User: How can a small protein grip an exposed strand edge flanked by loops and a helix bearing both greasy and charged side chains? The target is a putative restriction endonuclease domain-containing protein from Streptomycetaceae.

Target: MSVAVTEHSGPWTVEDVLALPEDTHHRIELVGGALLMSPNPGVPHQRASSRLWALLDAAITAASAPFEVLEAVNVIVPDGLLIPDLVVADAVAAAEAGTTLSAHDIVVAIEIASPSTRVADKKMKPSLYAAAGIPHYWRLELEPAPRLYLGHLERGLYVDRLIQVGETTALTDPFPLNIDPARLRR

Starting 64-residue minibinder: SFPAAYLAINLRAPRGRRQYRRVRRLVREEGVPPSKLQVRGHNAYLDFNPDSDRFFEQLHEILK

Predicted starting complex, target first:
Amino acid sequence: MSVAVTEHSGPWTVEDVLALPEDTHHRIELVGGALLMSPNPGVPHQRASSRLWALLDAAITAASAPFEVLEAVNVIVPDGLLIPDLVVADAVAAAEAGTTLSAHDIVVAIEIASPSTRVADKKMKPSLYAAAGIPHYWRLELEPAPRLYLGHLERGLYVDRLIQVGETTALTDPFPLNIDPARLRR
Amino acid sequence: SFPAAYLAINLRAPRGRRQYRRVRRLVREEGVPPSKLQVRGHNAYLDFNPDSDRFFEQLHEILK
């Protein structure tokens, strides 16, 4: 545990979290005044993230879509600060951003499961991203087999479409994209 | 074993003290080992390796 975290004596704010020393062992998010500290991801998670980034970047480029895919960006949400594994953001907002992006500039928030974050990604994060108004929330599960849950925000909740191995799915929203989850794990 | 995530609740803030009391009750009621919730310095640390959707739904309500 960081000395800065153990000795902090006031309510946590977004500014306080952004001012913390870099933690080489944890990712630090702010949820309801409390810190959510997650260990750095392992190799299978990082491989999946890199492959999904490349697939999204290629599709965005091919469509000339006005988006940019980014890794591990700080996203300001109501009552917190989250760090999705990947985001698809408005390209103009991304070009102008410094250390954070506003949630209203995020088109897709993406979380890739790890054992330490699995339940938060499934039960807590959807409510937080939905309250922020993010149109799409995607979850990639890697075990026992890779699969994508493509959530679209409808009436305050994400309605999921499940994409499994062996299904090449053609999407048009938010941009043209073909996905087969098999390519995201090795 | 897997590396755990954890939640750090600030005990110097009134919101954090209320959250801590409710989390402590939740931990007891759900039979979570007491060692999963530890106070150090100005924070309470909850080892974040649950296997219950119900626990997380209640935890999310506490954090609001």

Expert: It has to satisfy backbone hydrogen bonds while fitting the surrounding side chains. All structures and binding outcomes here are computed predictions, not measurements.

User: In round one, does V23I preserve, improve or reduce binding?

Expert: Predicted binding is preserved. Neither side chain, in the binder's first helix, steadily contacts the target. Val23 stays.

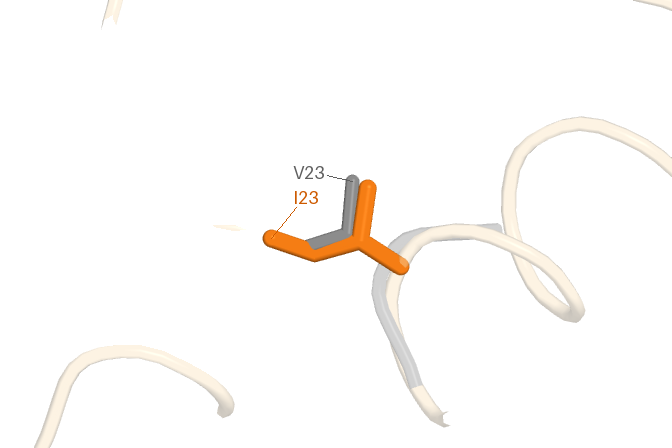
V23I, with the old side chain gray and the new orange; target residues, otherwise blue, are too distant to appear. The close-ups each come from a single predicted structure, whose polar contacts are dashed; the text counts only contacts that most of the models share.

User: Does the A13I variant bind more or less avidly?

Expert: About equally, in the model. This loop residue extends its packing from target Pro11 to Gly10 without evident benefit, so Ala13 stays.

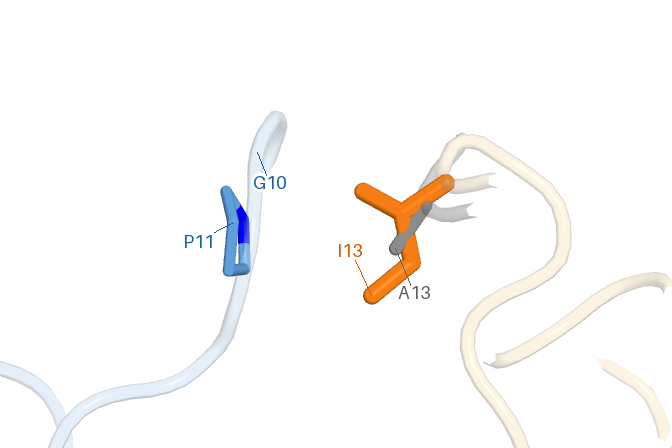
A13I beside target Gly10 and Pro11.

User: Is A4G harmful or helpful?

Expert: Helpful, by prediction, making this the best design so far. Alanine grazes target Pro39; glycine also brushes Met37 and Ser116. Elsewhere, binder Leu63 gains packing against target Val31. Glycine's flexibility may help the loop settle.

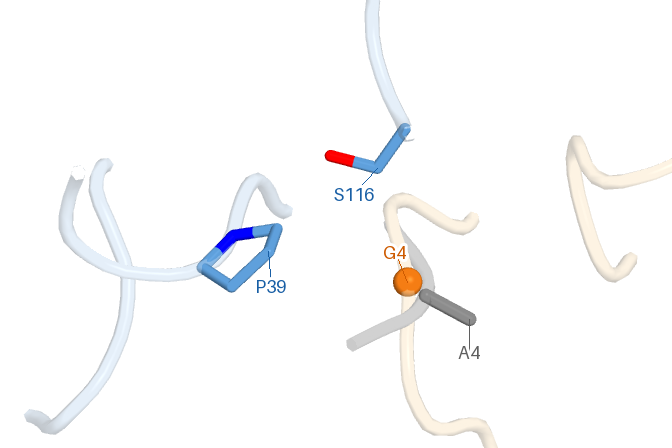
A4G near target Pro39 and Ser116.

User: What happens to binding with D53K?

Expert: It is predicted to fall. Asp53, in the binder's second helix, forms a salt bridge with target Lys123. Lysine loses that bridge and probably repels its like-charged neighbor. Asp53 stays.

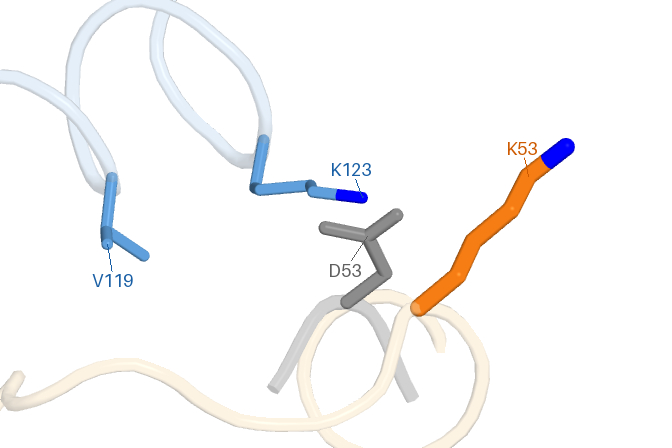
D53K with target Val119 and Lys123.

User: Does Q19E+Y45L bind more or less avidly than the best design so far?

Expert: Less avidly, the model suggests, so it is dropped. Binder helix residues 19 and Arg15 both lose hydrogen bonds to the backbone of target Gly32, while strand position 45 still rests against target Met1. The lost bonds may be responsible, but neither mutation is isolated.

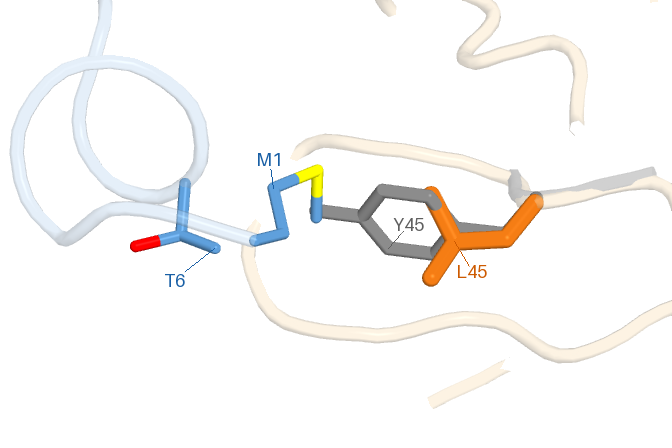
Y45L with target Met1 and Thr6.

User: Does L26A+F48L hurt or help?

Expert: It is predicted to help, and both mutations carry forward. Helix position 26 has no steady target contact either way. Loop residue Phe48 packs against target Leu36 and Met124, which the smaller leucine only skims. Binder Leu7 leaves target Ala34, but binder Ala5 gains a backbone hydrogen bond with target Ser116. The binder may seat better, through either mutation or both.

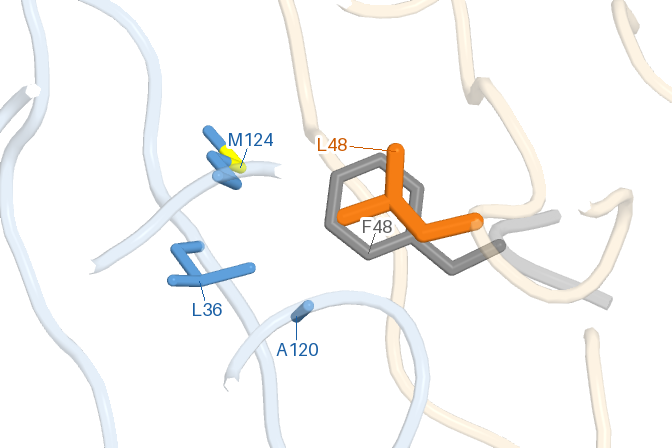
F48L among target Leu36, Ala120 and Met124.

User: Is binding preserved, improved or reduced following G4R?

Expert: Reduced, by prediction, so Gly4 stays. Arginine, like glycine, makes only glancing contacts. Some neighbors gain packing, but binder Ala5 loses its backbone bond, and binder Tyr6 and Leu7 stop packing against target Met37 and Leu36. A bulky residue here may disturb the adjoining strand.

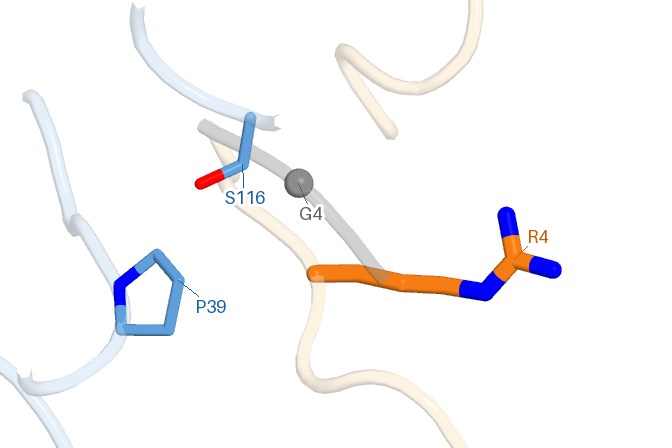
G4R near target Pro39 and Ser116.

User: Would N10H+H42L bind more or less avidly?

Expert: Far less avidly, as modelled; neither mutation is kept. On the binder's first strand, histidine trades Asn10's hydrogen bond to the target backbone at Gly10 for one at His8. Loop position 42 loses its light contacts, binder Arg12 switches backbone partners, and binder Ala5 loses its bond. The polar network seemingly fits worse, though the mutations' shares are unclear.

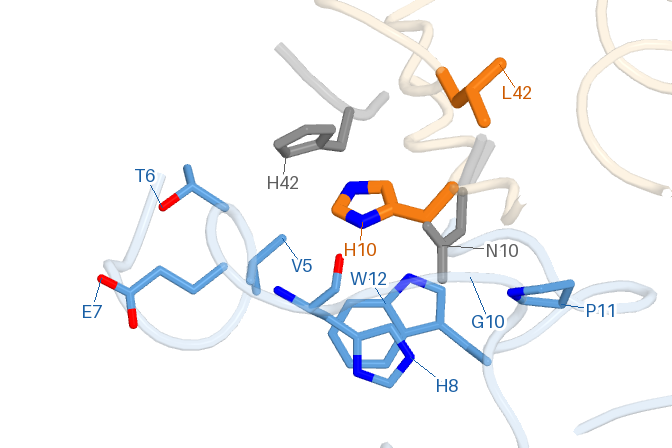
N10H+H42L with target residues including Glu7, His8, Gly10 and Trp12.

User: Is H60Y helpful or harmful?

Expert: Harmful, the prediction says, so His60 stays. This second-helix position keeps its packing against target Ser127 and adds Leu128. The contacts don't explain the decline.

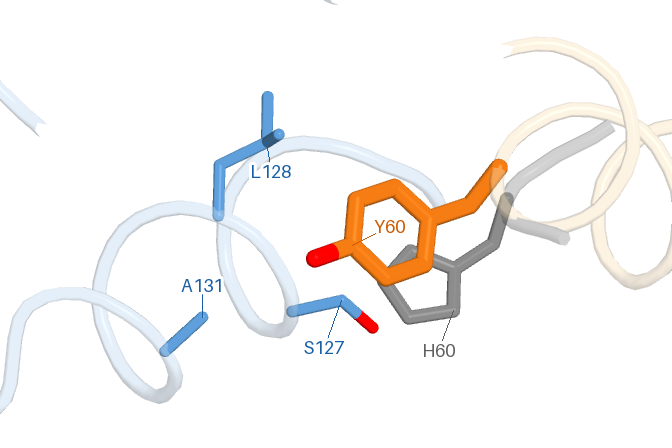
H60Y beside target Ser127, Leu128 and Ala131.

User: How does binding respond to P3F+L7W?

Expert: Predicted binding drops sharply, and the pair is discarded. Loop position 3 stays peripheral. Strand residue Leu7 sits against target Leu36 and Met124; tryptophan also reaches Val31, Ala34 and Leu35. Despite new contacts elsewhere, the binder loses Ala5's backbone bond and Asp53's salt bridge. The large ring may wedge the partners out of alignment.

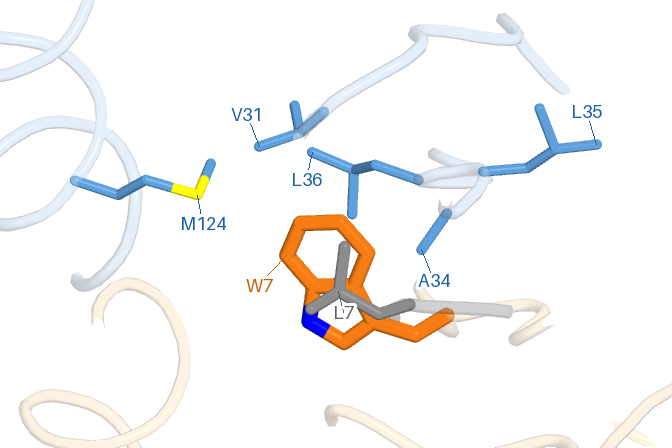
L7W among target Val31, Ala34, Leu35, Leu36 and Met124.

User: Does L7F+Q19S bind less or more avidly?

Expert: Far less avidly, by computation, so both revert. Phenylalanine spreads over the same patch as tryptophan, and binder Ala5 again loses its bond. The short Ser19 and binder Arg15 lose the hydrogen bonds to target Gly32. Crowding, lost polar contacts or both could be responsible.

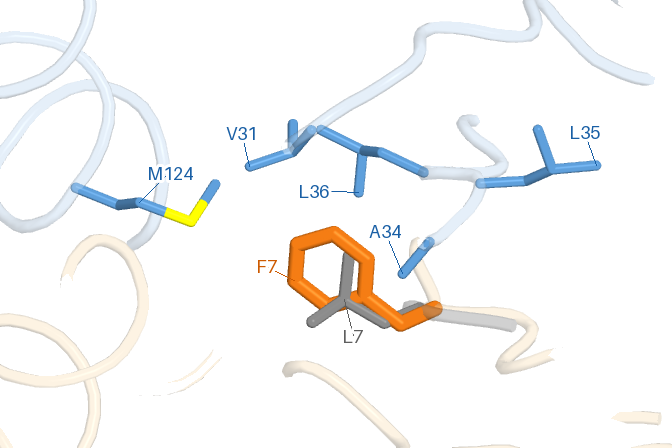
L7F among target Val31, Ala34, Leu35, Leu36 and Met124.

User: Does P50I hurt or help?

Expert: It helps in the model and joins the best design so far. Both loop residues merely graze target Val119, and binder Phe56 loses packing against target Met124, so the contacts leave this gain unexplained.

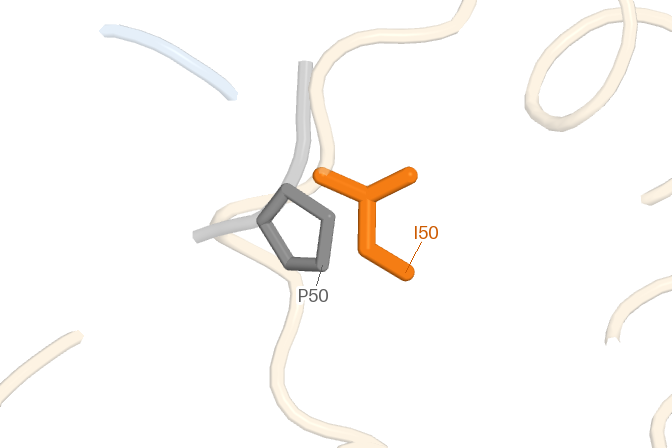
P50I, with no target residue near enough to draw.

User: Does A8L+H60L preserve, improve or reduce binding?

Expert: Predicted binding is preserved, and neither is adopted. Strand position 8 keeps its backbone bond with target Leu35, which needs no particular side chain, and adds packing against Met1. Binder Leu60 adds target Met124 and Leu128. Packing lost at binder Leu7, Asn10 and Tyr45 may offset the gains.

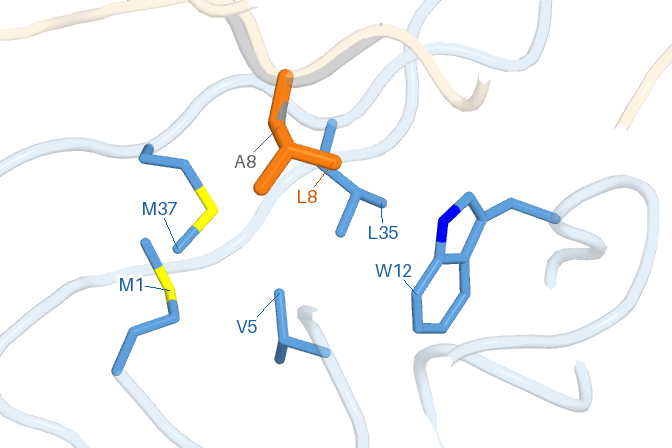
A8L with target Met1, Val5, Trp12, Leu35 and Met37.

User: How avidly does P3S+Q38K bind by comparison?

Expert: About equally, as modelled, so the design is unchanged. Serine, like proline, just brushes target Pro39 and Ser116, while position 38, on the binder's second strand, finds no steady partner either way.

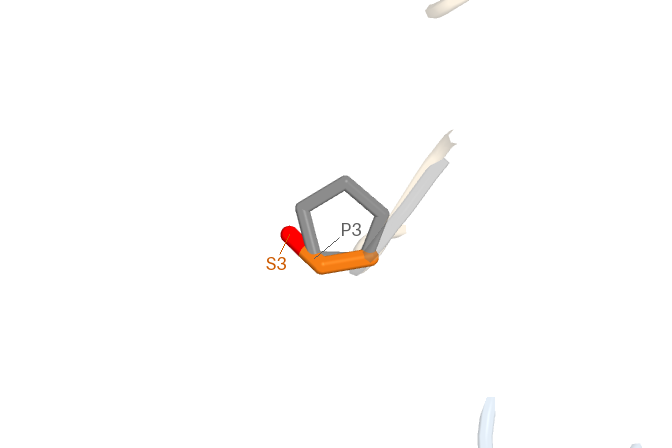
P3S, with no target residue close enough to show.

User: Is H42S harmful or helpful?

Expert: Neither, by prediction, and His42 stays. In this loop, histidine lightly touches target Thr6 and Glu7, and serine only Thr6, so there seems little to lose.

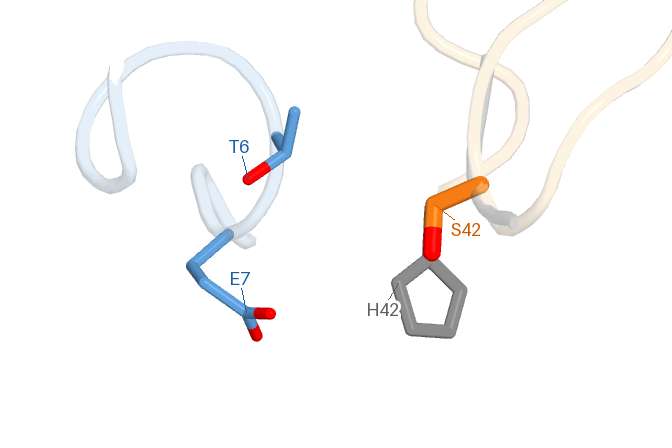
H42S beside target Thr6 and Glu7.

User: What becomes of binding with R15K+L48D?

Expert: It is predicted to fall steeply, so neither is kept. Arg15 hydrogen-bonds to target Gly32 and forms a salt bridge with Asp79; lysine does neither despite its matching charge. Asp48 gives up leucine's packing, by now against target Met124, a greasy surface ill suited to a carboxylate. The whole binder shifts, and either mutation could contribute.

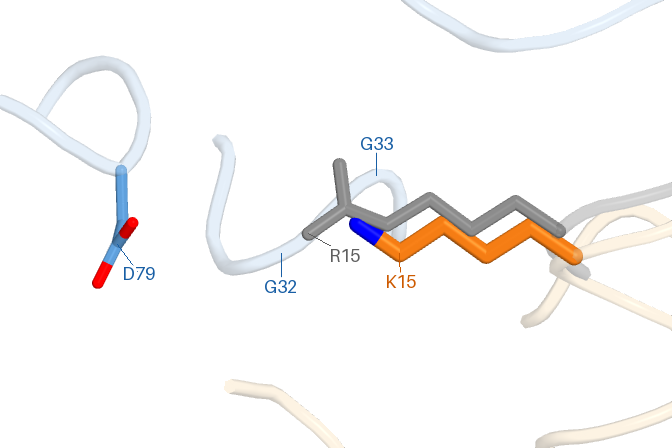
R15K with target Gly32, Gly33 and Asp79.

User: Does H60L alone bind more or less avidly?

Expert: About equally, the model suggests; His60 remains. Leucine keeps target Ser127 and adds Leu128, while binder Phe56 and Leu59 replace Leu7 against target Met124. Packing seems redistributed without net benefit.

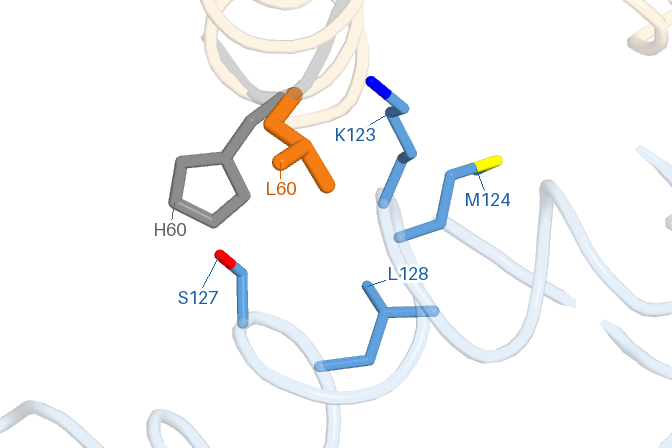
H60L with target Lys123, Met124, Ser127 and Leu128.

User: Does R12K+H60N help or hurt?

Expert: Neither, by prediction, so it isn't adopted. In the binder's loop, lysine loses Arg12's hydrogen bond to the backbone of target Glu7, but binder His42 picks one up there. Asn60 still meets target Ser127 and bonds to the backbone of Lys123. These exchanges may balance.

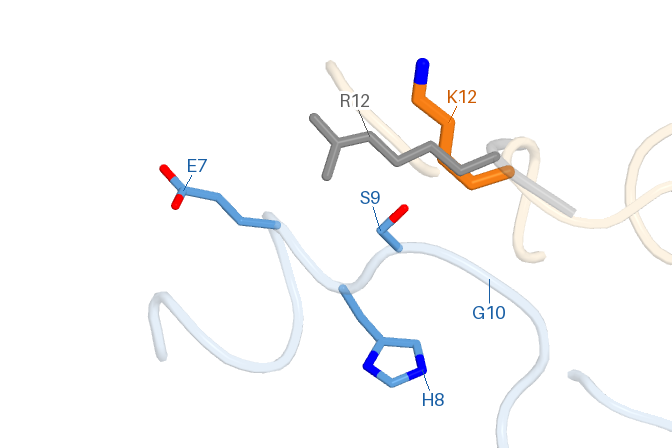
R12K near target Glu7, His8, Ser9 and Gly10.

User: Which design is best overall, and what does this target want?

Expert: The best carries A4G+L26A+F48L+P50I. It has a confidently modelled interface and is predicted to bind far better than the start.

Its sequence: SFPGAYLAINLRAPRGRRQYRRVRRAVREEGVPPSKLQVRGHNAYLDLNIDSDRFFEQLHEILK

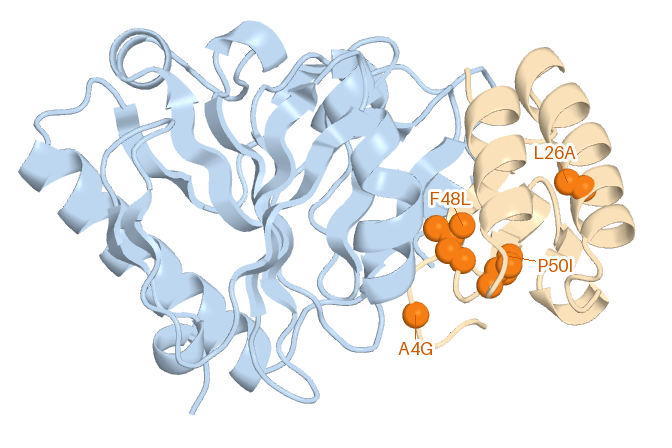
The final complex, with the target pale blue, the binder pale orange and side chains differing from the start as orange spheres.

The predictions favor backbone pairing of binder Ala5, Tyr6 and Ala8 with target Ser116, Met37 and Leu35, preceded by a tiny glycine at position 4. They favor medium-sized hydrophobic residues at binder positions 7 and 48 against target Met124, and isoleucine at 50 for unclear reasons. Binder Phe56 and Leu63 add packing against target Val119 and Val31.

Around that core, the favored binder uses the amides of Asn10 and Gln19 to bond to the target backbone at Gly10 and Gly32, while its Arg15 and Asp53 complement target Asp79 and Lys123.

On the binder, the predictions disfavor arginine at 4, lysine at 53 and tyrosine at 60. Evidence from paired mutations also cautions against aromatics at 7, aspartate at 48, and replacing Asn10, Arg15 or Gln19. Extra side-chain contact alone, as at 13 or 60, brings no predicted gain.